# Reading a nanobody interface, one substitution at a time

The target is a metal ABC transporter ATPase from Gammaproteobacteria, or possibly one domain of it.

Target sequence: MKPWQLSVAVLFGRVLRVEVLTLRCCGYKVQVISRAGRVRTLEYAPGRQLWPGLAMLKARLRGCGIRQMLLLQPESHDEIIGRPVLLEPDPGLRITLR

The binder is a nanobody of 126 residues.

Starting sequence: EVQLVESGGGLVQPGGSLRLSCAASGFTLSDDIAIHWVRRAPGKGEELVARIHLEDGSTYYADSVKGRFTISADISKNTAYLQMNSLRVEDTAVYYCARIDLRETIYLIMWRATHWGQGTLVTVSS

Predicted starting complex, target first:
């Protein structure tokens, strides 16, 4: 999804949560989970879904009306258990966007 | 009861100007809310036009209107404004104002629309 689509979804109360995944090789991936359960990846640029920096990512989310994100940093490579969209999500690190 | 009433729409030629007003009643424009202008053109989805946060006066503008439109608020009149200059045919839409509140759920803190006005039509044509 594009940033302007996220801004609309946030304004209309359609977003359940935002998850930011730290990818050690590649940067950050932002997943937007809707209240209907749909998972969509937020684009950094057209066709580009990997964000090079956390500061830029925070600024963009803040501009979309988001004031909290869930940062997921897997401690182990062995495996991630469960589905990406669960009724009981991974607690992760909550970060307030000032 | 909380109400928002838009006014100032009409027919204008390309390059012209209009000023939209969003009069609030049943609440005071105060530090913990924002006002957002949203437009819907015929056959198109919603476009977020401009936002003002009342706590610090910070603003947001869509790229399509940046440099041409200015959002402001007059607390003493309990009214927000959208000054639209250098109007283009593609600015033709119904313009809505919305009250935006900071909402917290178990998963998210976000600015979300809680109340909407009825809309005012802006037509830009030669």
């Amino acid at each position: 999804m594009k940033p302007w689509q996220l801004s609309v979804a946030v304004l209309f109360g359609r977003v359940l949560r935002v998850e930011v995944l730290t990818l050690r090789c590649c940067g950050y991936k932002v997943q937007v989970i809707s209240r209907a359960g749909r998972v969509r990846t937020l684009e950094y640029a057209p066709g580009r879904q990997l964000w090079p920096g956390l500061a830029m990512l925070k600024a963009r989310l803040r501009g979309c009306g988001i004031r909290q994100m869930l940062l997921l940093q897997p401690e182990s490579h062995d495996e991630i258990i469960g589905r990406p969209v669960l009724l009981e999500p991974d607690p992760g690190l909550r970060i307030t966007l000032r | 009861e909380v109400q928002l009433v838009e006014s100032g729409g009409g027919l204008v030629q390309p390059g012209g100007s209009l000023r939209l007003s969003c009069a609030a009643s049943g609440f005071t424009l105060s530090d913990d809310i924002a006002i957002h202008w949203v437009r819907r053109a015929p056959g198109k989805g919603e476009e977020l036009v401009a936002r003002i946060h009342l706590e610090d006066g910070s603003t947001y503008y869509a790229d399509s209107v940046k440099g041409r439109f200015t959002i402001s608020a007059d607390i003493s009149k309990n009214t927000a404004y959208l000054q639209m200059n250098s109007l283009r045919v593609e600015d033709t839409a119904v313009y809505y104002c919305a009250r935006i509140d900071l909402r917290e759920t178990i998963y998210l803190i976000m600015w979300r629309a809680t109340h909407w006005g009825q809309g005012t039509l802006v037509t830009v044509s030669s």

The site includes a hydrophobic helical patch (target Val10, Leu11 and Phe12) and arginine-bearing strands (target Arg17, Arg67 and Arg94). The nanobody engages it mainly through CDR3, its third binding loop. Numbering runs sequentially along each chain and follows no antibody scheme.

All structures and outcomes here are computed rather than measured. Each variant is compared with the parent sequence, meaning the best design so far.

## 1. p.Leu108Phe

Q: Binder Leu108, in CDR3, rests against target Val15, Arg17 and Ile66. Does p.Leu108Phe give better predicted affinity than the parent sequence has?

A: No, far poorer predicted affinity. The variant has no reliable docked position, so the cause is uncertain, but a rigid ring may not fit where branched leucine does.

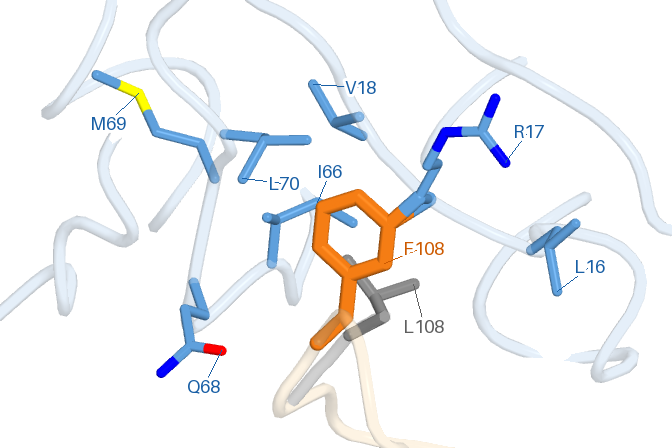
Binder p.Leu108Phe with target Arg17, Ile66 and Met69, showing the old side chain in gray, the new one in orange and target residues in blue. Only one of the repeated predictions is pictured each time, with dashes for its possible hydrogen bonds; the text follows the consensus of the predictions, so the two can differ.

## 2. p.Trp111Arg

Q: Binder Trp111 lies against target Gly65 and Arg67, with a backbone hydrogen bond to Gly65. What does p.Trp111Arg do to predicted binding?

A: Predicted binding falls sharply, and the binder's placement becomes uncertain. Losing a broad aromatic surface and adding positive charge beside target Arg67 could both contribute.

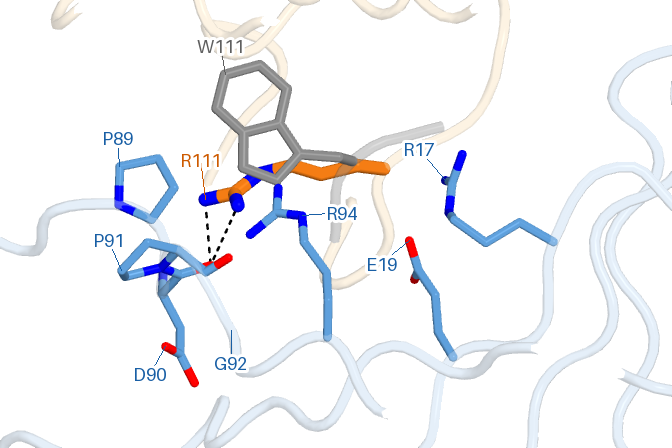
Binder p.Trp111Arg with target Arg17, Glu19 and Asp90, the old binder overlaid on the new pose.

## 3. p.Ala113Phe

Q: Binder Ala113 touches target Leu11, and their backbones are hydrogen-bonded. Suppose p.Ala113Phe were present: would predicted binding be poorer?

A: Yes, much poorer, with no dependable model of the complex. Phenylalanine may be too bulky to let the backbones approach each other.

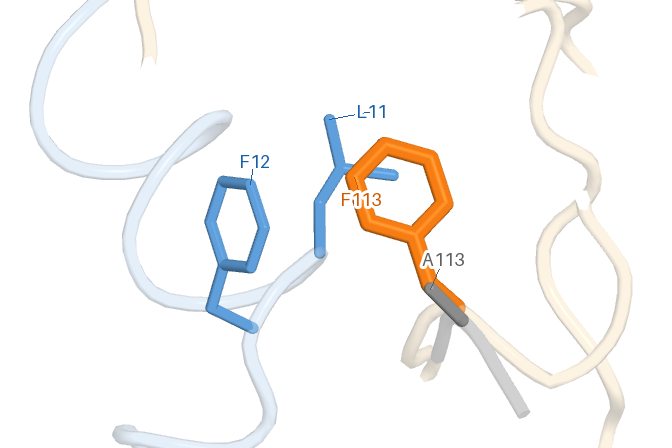
Binder p.Ala113Phe with target Leu11 and Phe12.

## 4. p.Leu108Trp

Q: The substitution p.Leu108Trp replaces the binder leucine that meets target Val15, Arg17 and Ile66. Does computed affinity improve?

A: No, computed affinity is far lower, and no convincing pose emerges. Together with the phenylalanine result, this suggests that the space suits a smaller, aliphatic side chain.

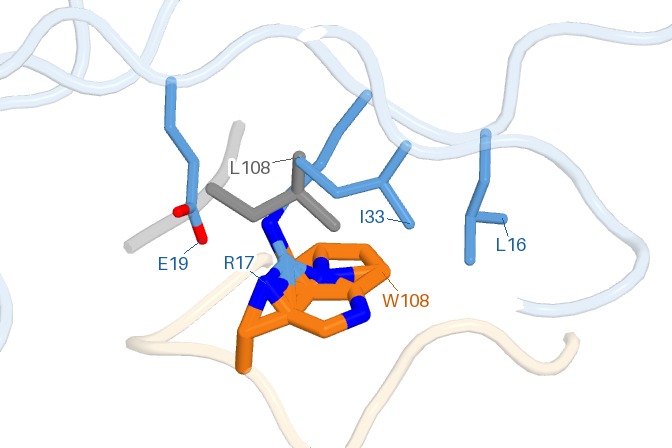
Binder p.Leu108Trp with target Leu16, Arg17 and Ile33, the old binder overlaid on the new pose.

## 5. p.Arg112Asn

Q: Binder Arg112 contacts target Gly13 and sits near another positive charge, target Arg35. What is the predicted consequence of p.Arg112Asn?

A: Greatly reduced binding is predicted, without a trustworthy pose. Removing a possible repulsion is evidently not enough, and asparagine may lack the reach to cover target Gly13.

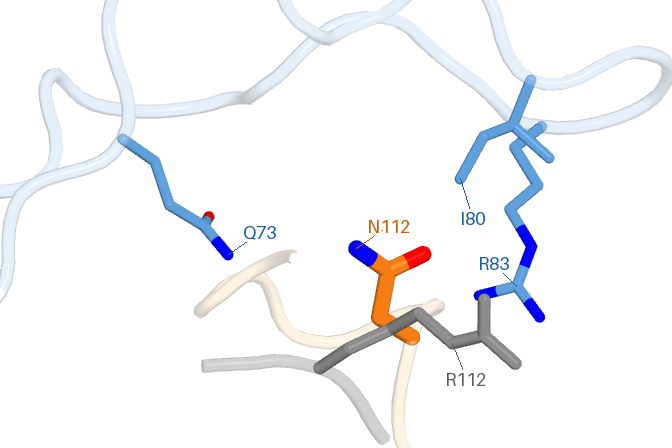
Binder p.Arg112Asn with target Gln73, Ile80 and Arg83, the old binder overlaid on the new pose.

## 6. p.Ile109Glu

Q: Binder Ile109 leans on target Arg67 and Gln68 and forms backbone hydrogen bonds with both. Would p.Ile109Glu be expected to make a poorer binder?

A: Yes, a poorer one is expected. Glutamate could in principle pair with target Arg67, but the pose is too uncertain to show this or to explain the loss.

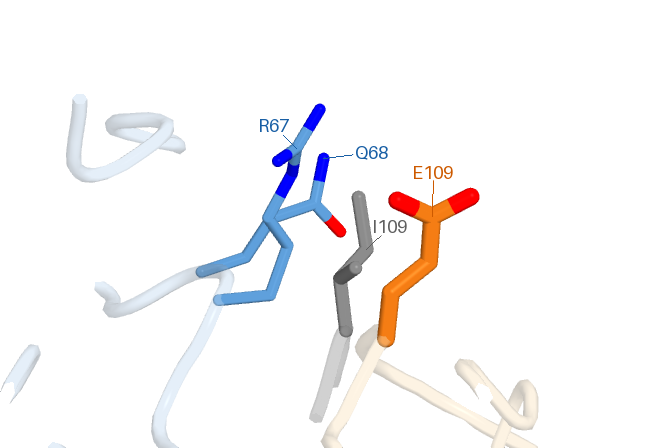
Binder p.Ile109Glu with target Arg67 and Gln68.

## 7. p.Met110Tyr

Q: Binder Met110 touches target Val10 and Ile66. Does p.Met110Tyr raise predicted affinity?

A: Yes, predicted affinity is better, and Tyr110 joins the parent sequence. It keeps the contact with target Val10 but loses Ile66. Elsewhere, binder Arg112 is no longer near target Arg35, and binder Trp116 leaves target Leu11. Reduced repulsion between the arginines may help, though the tyrosine's own contacts do not explain the gain.

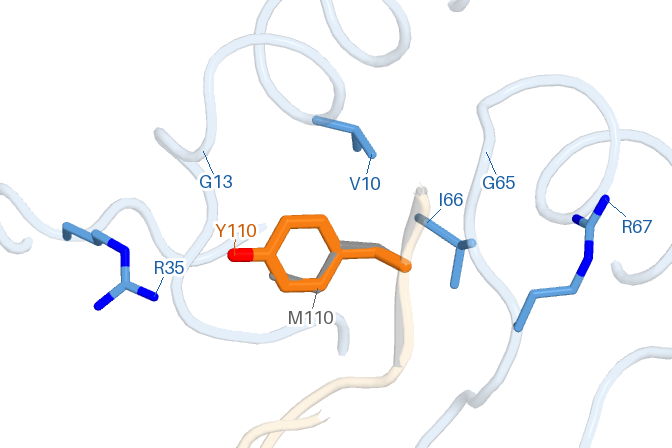
Binder p.Met110Tyr with target Val10, Arg35 and Ile66.

## 8. p.Ile109Tyr

Q: With Tyr110 next door, binder Ile109 still runs along target Arg67 and Gln68, backbone to backbone. How does p.Ile109Tyr affect modelled binding?

A: Modelled binding is much weaker, and the binder cannot be placed reliably. In this parent sequence, the loop may be unable to accommodate the ring while keeping its backbone paired.

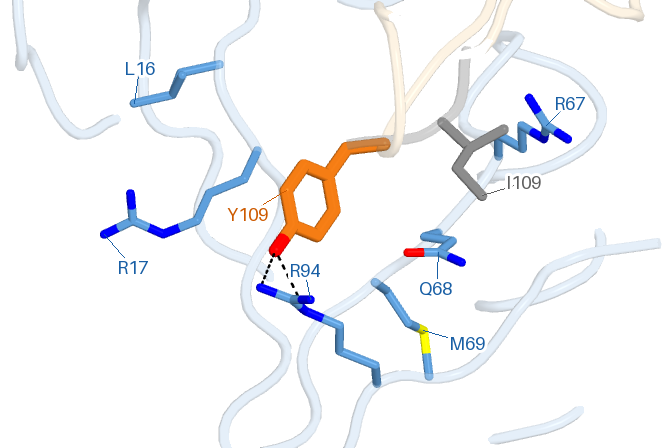
Binder p.Ile109Tyr with target Arg67, Gln68 and Arg94.

## 9. p.His53Glu

Q: Binder His53, in the CDR2 loop, only grazes target Arg67. Suppose p.His53Glu were present: would predicted binding suffer?

A: No, it is predicted to improve, and Glu53 is carried forward. The glutamate forms salt bridges with target Arg62 and Arg67, so charge complementarity is the likely reason. Among other shifts, binder Arg51 gains a hydrogen bond to the backbone of target Arg62, and binder Trp116 returns to target Leu11.

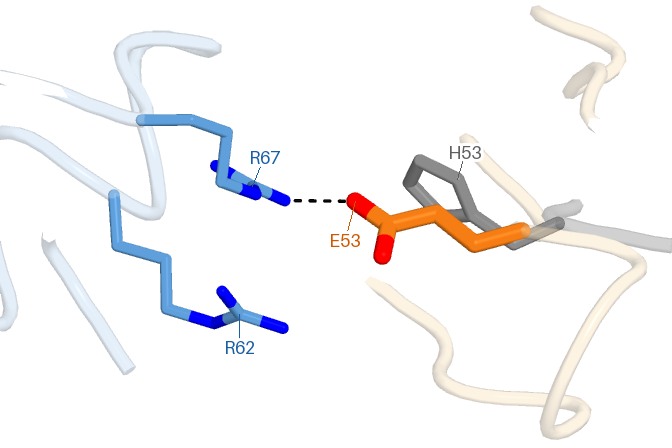
Binder p.His53Glu with target Arg62 and Arg67.

## 10. p.Arg51Gln

Q: Binder Arg51, also in CDR2, hydrogen-bonds to the backbone of target Arg62 and Gly63 but lies near the like charge of Arg67. Does p.Arg51Gln give better computed affinity?

A: No, poorer computed affinity. Gln51 makes no consistent contact with the target. The long arginine's hydrogen bonds appear to be worth more than its repulsion costs.

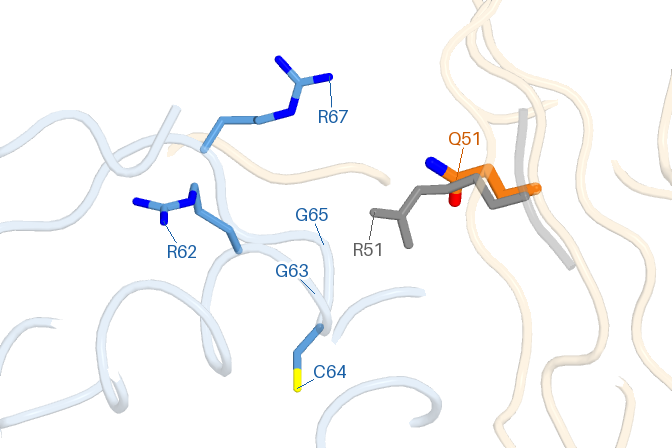
Binder p.Arg51Gln with target Arg62, Gly63 and Arg67.

## 11. p.Ile109Tyr

Q: The parent sequence now includes Glu53, and binder Ile109 remains paired with target Arg67 and Gln68. What is predicted for p.Ile109Tyr in this setting?

A: A large drop in predicted binding. Tyr109 touches target Gln68 and hydrogen-bonds to Arg94, but its backbone pairing is gone. Binder Glu53 and Leu102 also lose their hold on target Arg67. The new bond probably cannot repay those losses.

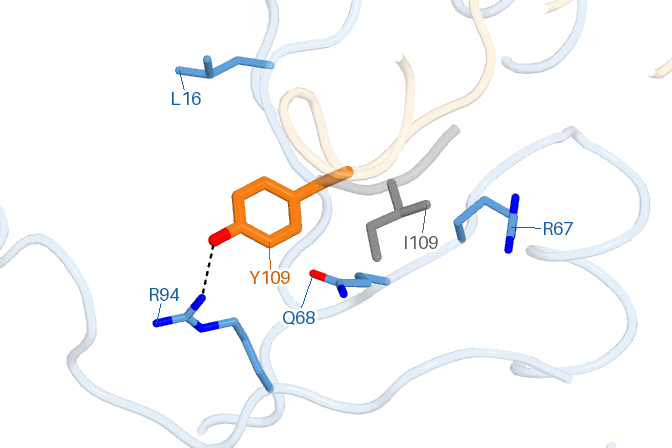
Binder p.Ile109Tyr with target Leu16, Arg67, Gln68 and Arg94.

## 12. p.Ile100Ala

Q: Binder Ile100, near the start of CDR3, sits against target Leu11. Would p.Ile100Ala be expected to weaken binding?

A: No, stronger binding is expected, and Ala100 enters the parent sequence, although it hardly reaches Leu11. Binder Asp63 gains a salt bridge with target Arg60, and the backbone of binder Thr105 bonds to target Arg94. Some contacts disappear, including the bridge from binder Glu53 to target Arg67. The smaller residue may help indirectly, by letting the binder settle differently.

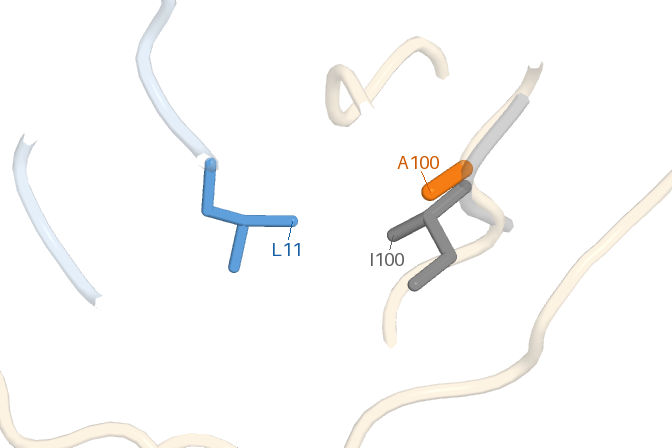
Binder p.Ile100Ala with target Leu11.

## 13. p.Trp111Ser

Q: Binder Trp111 covers target Gly65 and bonds to its backbone. Does p.Trp111Ser improve predicted affinity?

A: No, predicted affinity is far poorer, and no clear binding arrangement emerges. Glycine leaves its backbone exposed for a flat ring to lie on, and serine probably offers too little surface to take that role.

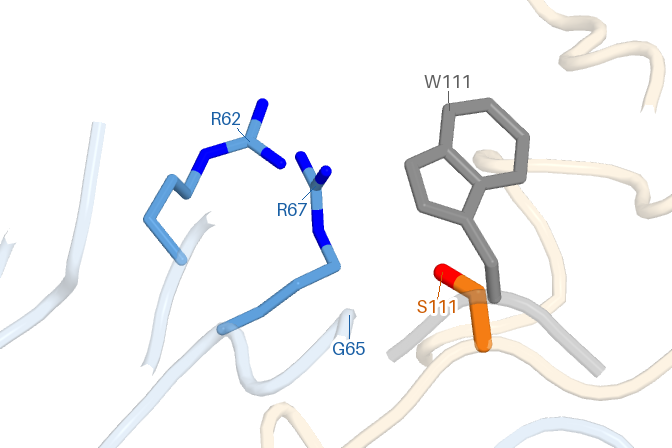
Binder p.Trp111Ser with target Arg62, Gly65 and Arg67.

## 14. p.Ile109Glu

Q: With Ala100 in place, binder Ile109 retains its packing and backbone bonds to target Arg67 and Gln68. How does p.Ile109Glu affect computed binding now?

A: Computed binding is essentially unaltered, and Ile109 stays. Glutamate preserves the same contacts, while binder Glu104 gains a salt bridge with target Arg94. This substitution hurt the starting design, so the intervening changes seem to have made the position more tolerant.

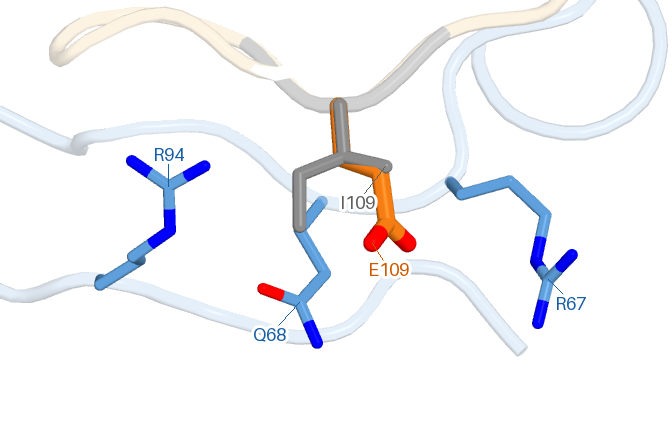
Binder p.Ile109Glu with target Arg67, Gln68 and Arg94.

## 15. p.Arg112Gln

Q: Binder Arg112 rests on target Gly13. Suppose p.Arg112Gln were present: would predicted binding be poorer?

A: No, it is predicted to be about as good, and Arg112 stays. Glutamine keeps the Gly13 contact, suggesting that positive charge is dispensable here. Its extra length may explain why it fares better than asparagine, but the parent sequence also differs.

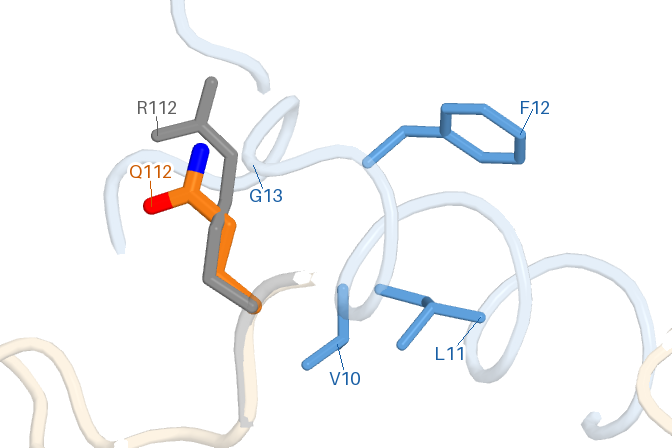
Binder p.Arg112Gln with target Phe12 and Gly13.

## 16. p.Trp111Arg

Q: Binder Trp111 meets target Gly65 through both packing and a backbone bond. Does p.Trp111Arg give better modelled affinity than the current parent sequence has?

A: No, poorer modelled affinity. The backbone bond survives, but the packing is lost and Arg111 sits near target Arg67. Binder Glu53 also switches its salt bridge from target Arg62 to Arg67. Since neutral serine is harmful too, the missing ring is the likely common cause.

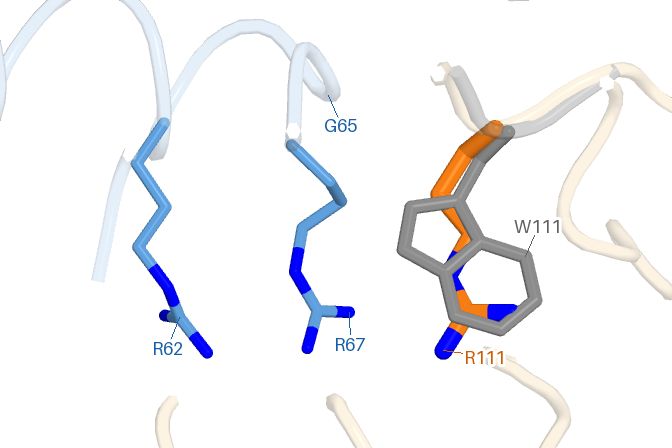
Binder p.Trp111Arg with target Arg62, Gly65 and Arg67.

## 17. p.Ile109Tyr

Q: Binder Ile109 lies along target Arg67 and Gln68. What is the predicted consequence of p.Ile109Tyr now that the parent sequence carries Ala100?

A: Predicted binding is about unchanged, and the substitution is not kept. Tyrosine now maintains both the packing and the backbone bonds. Only Ala100 distinguishes this from variant 11, suggesting that it gives the loop room to accept the ring.

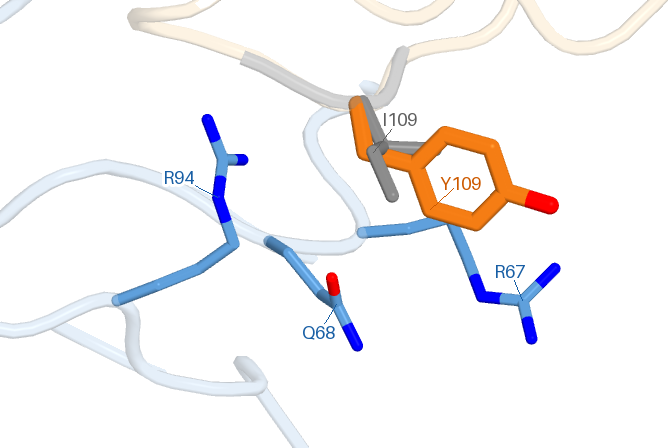
Binder p.Ile109Tyr with target Arg67, Gln68 and Arg94.

## 18. p.Ser58Tyr

Q: Binder Ser58, in CDR2, just brushes target Arg98. Would p.Ser58Tyr be expected to make a poorer binder?

A: No, one about as good is expected, and Ser58 stays. Tyr58 settles against target Arg62 as binder Tyr60 loses its packing there, so one contact may simply replace another.

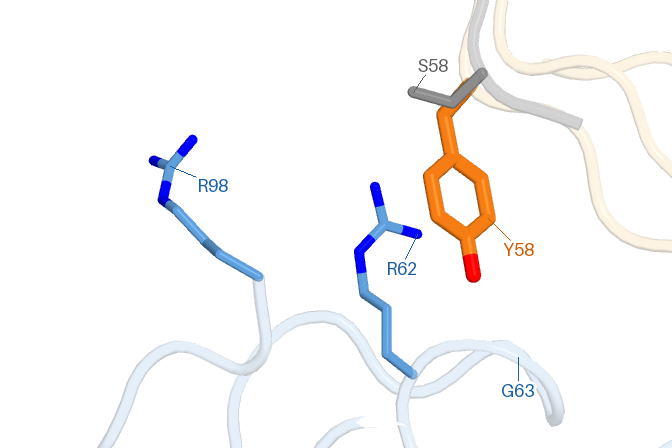
Binder p.Ser58Tyr with target Arg62, Gly63 and Arg98.

## What this target wants from a binder

The best design is variant 12, which combines p.His53Glu, p.Ile100Ala and p.Met110Tyr. It is predicted to bind far better than the starting design, and its interface is modelled with confidence.

Final sequence: EVQLVESGGGLVQPGGSLRLSCAASGFTLSDDIAIHWVRRAPGKGEELVARIELEDGSTYYADSVKGRFTISADISKNTAYLQMNSLRVEDTAVYYCARADLRETIYLIYWRATHWGQGTLVTVSS

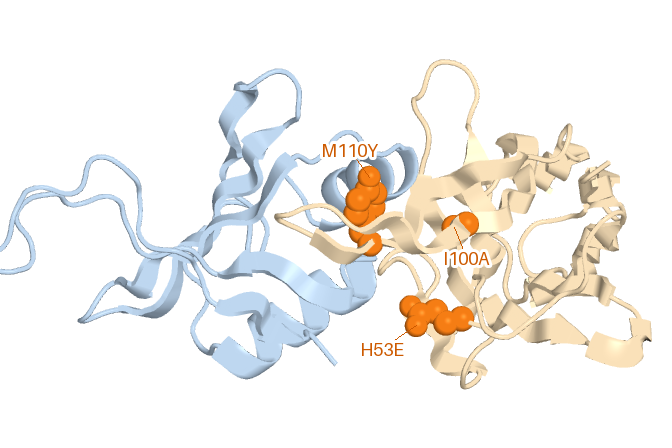
The whole final complex, with the target pale blue, the binder pale orange and binder Glu53, Ala100 and Tyr110 as orange spheres.

The predictions favor a CDR3 that pairs its backbone with the target's: binder Tyr107 with target Leu70, Ile109 with Arg67 and Gln68, Trp111 with Gly65, and Ala113 with Leu11. Along that loop, they favor aliphatic leucine at 108, tyrosine over methionine at 110, a broad ring at 111, and small residues at 100 and 113. Position 112 accepts a long polar side chain, either arginine or glutamine. Isoleucine is the safest choice at 109, where glutamate and tyrosine are tolerated only in the designs carrying Ala100.

Outside CDR3, the predictions favor acidic residues facing the target's arginines. Binder Glu53 pairs with target Arg62, Glu55 with Arg67, and Asp63 with Arg60, although only Glu53 is tested directly. Binder Arg51 is worth keeping despite its charge, probably because it reaches the target's backbone.

The changes to avoid, by these predictions, are aromatic bulk at binder positions 108 and 113, asparagine at 112, the loss of Trp111 or Arg51, and substitutions that pull the backbone at 109 away from the target strand.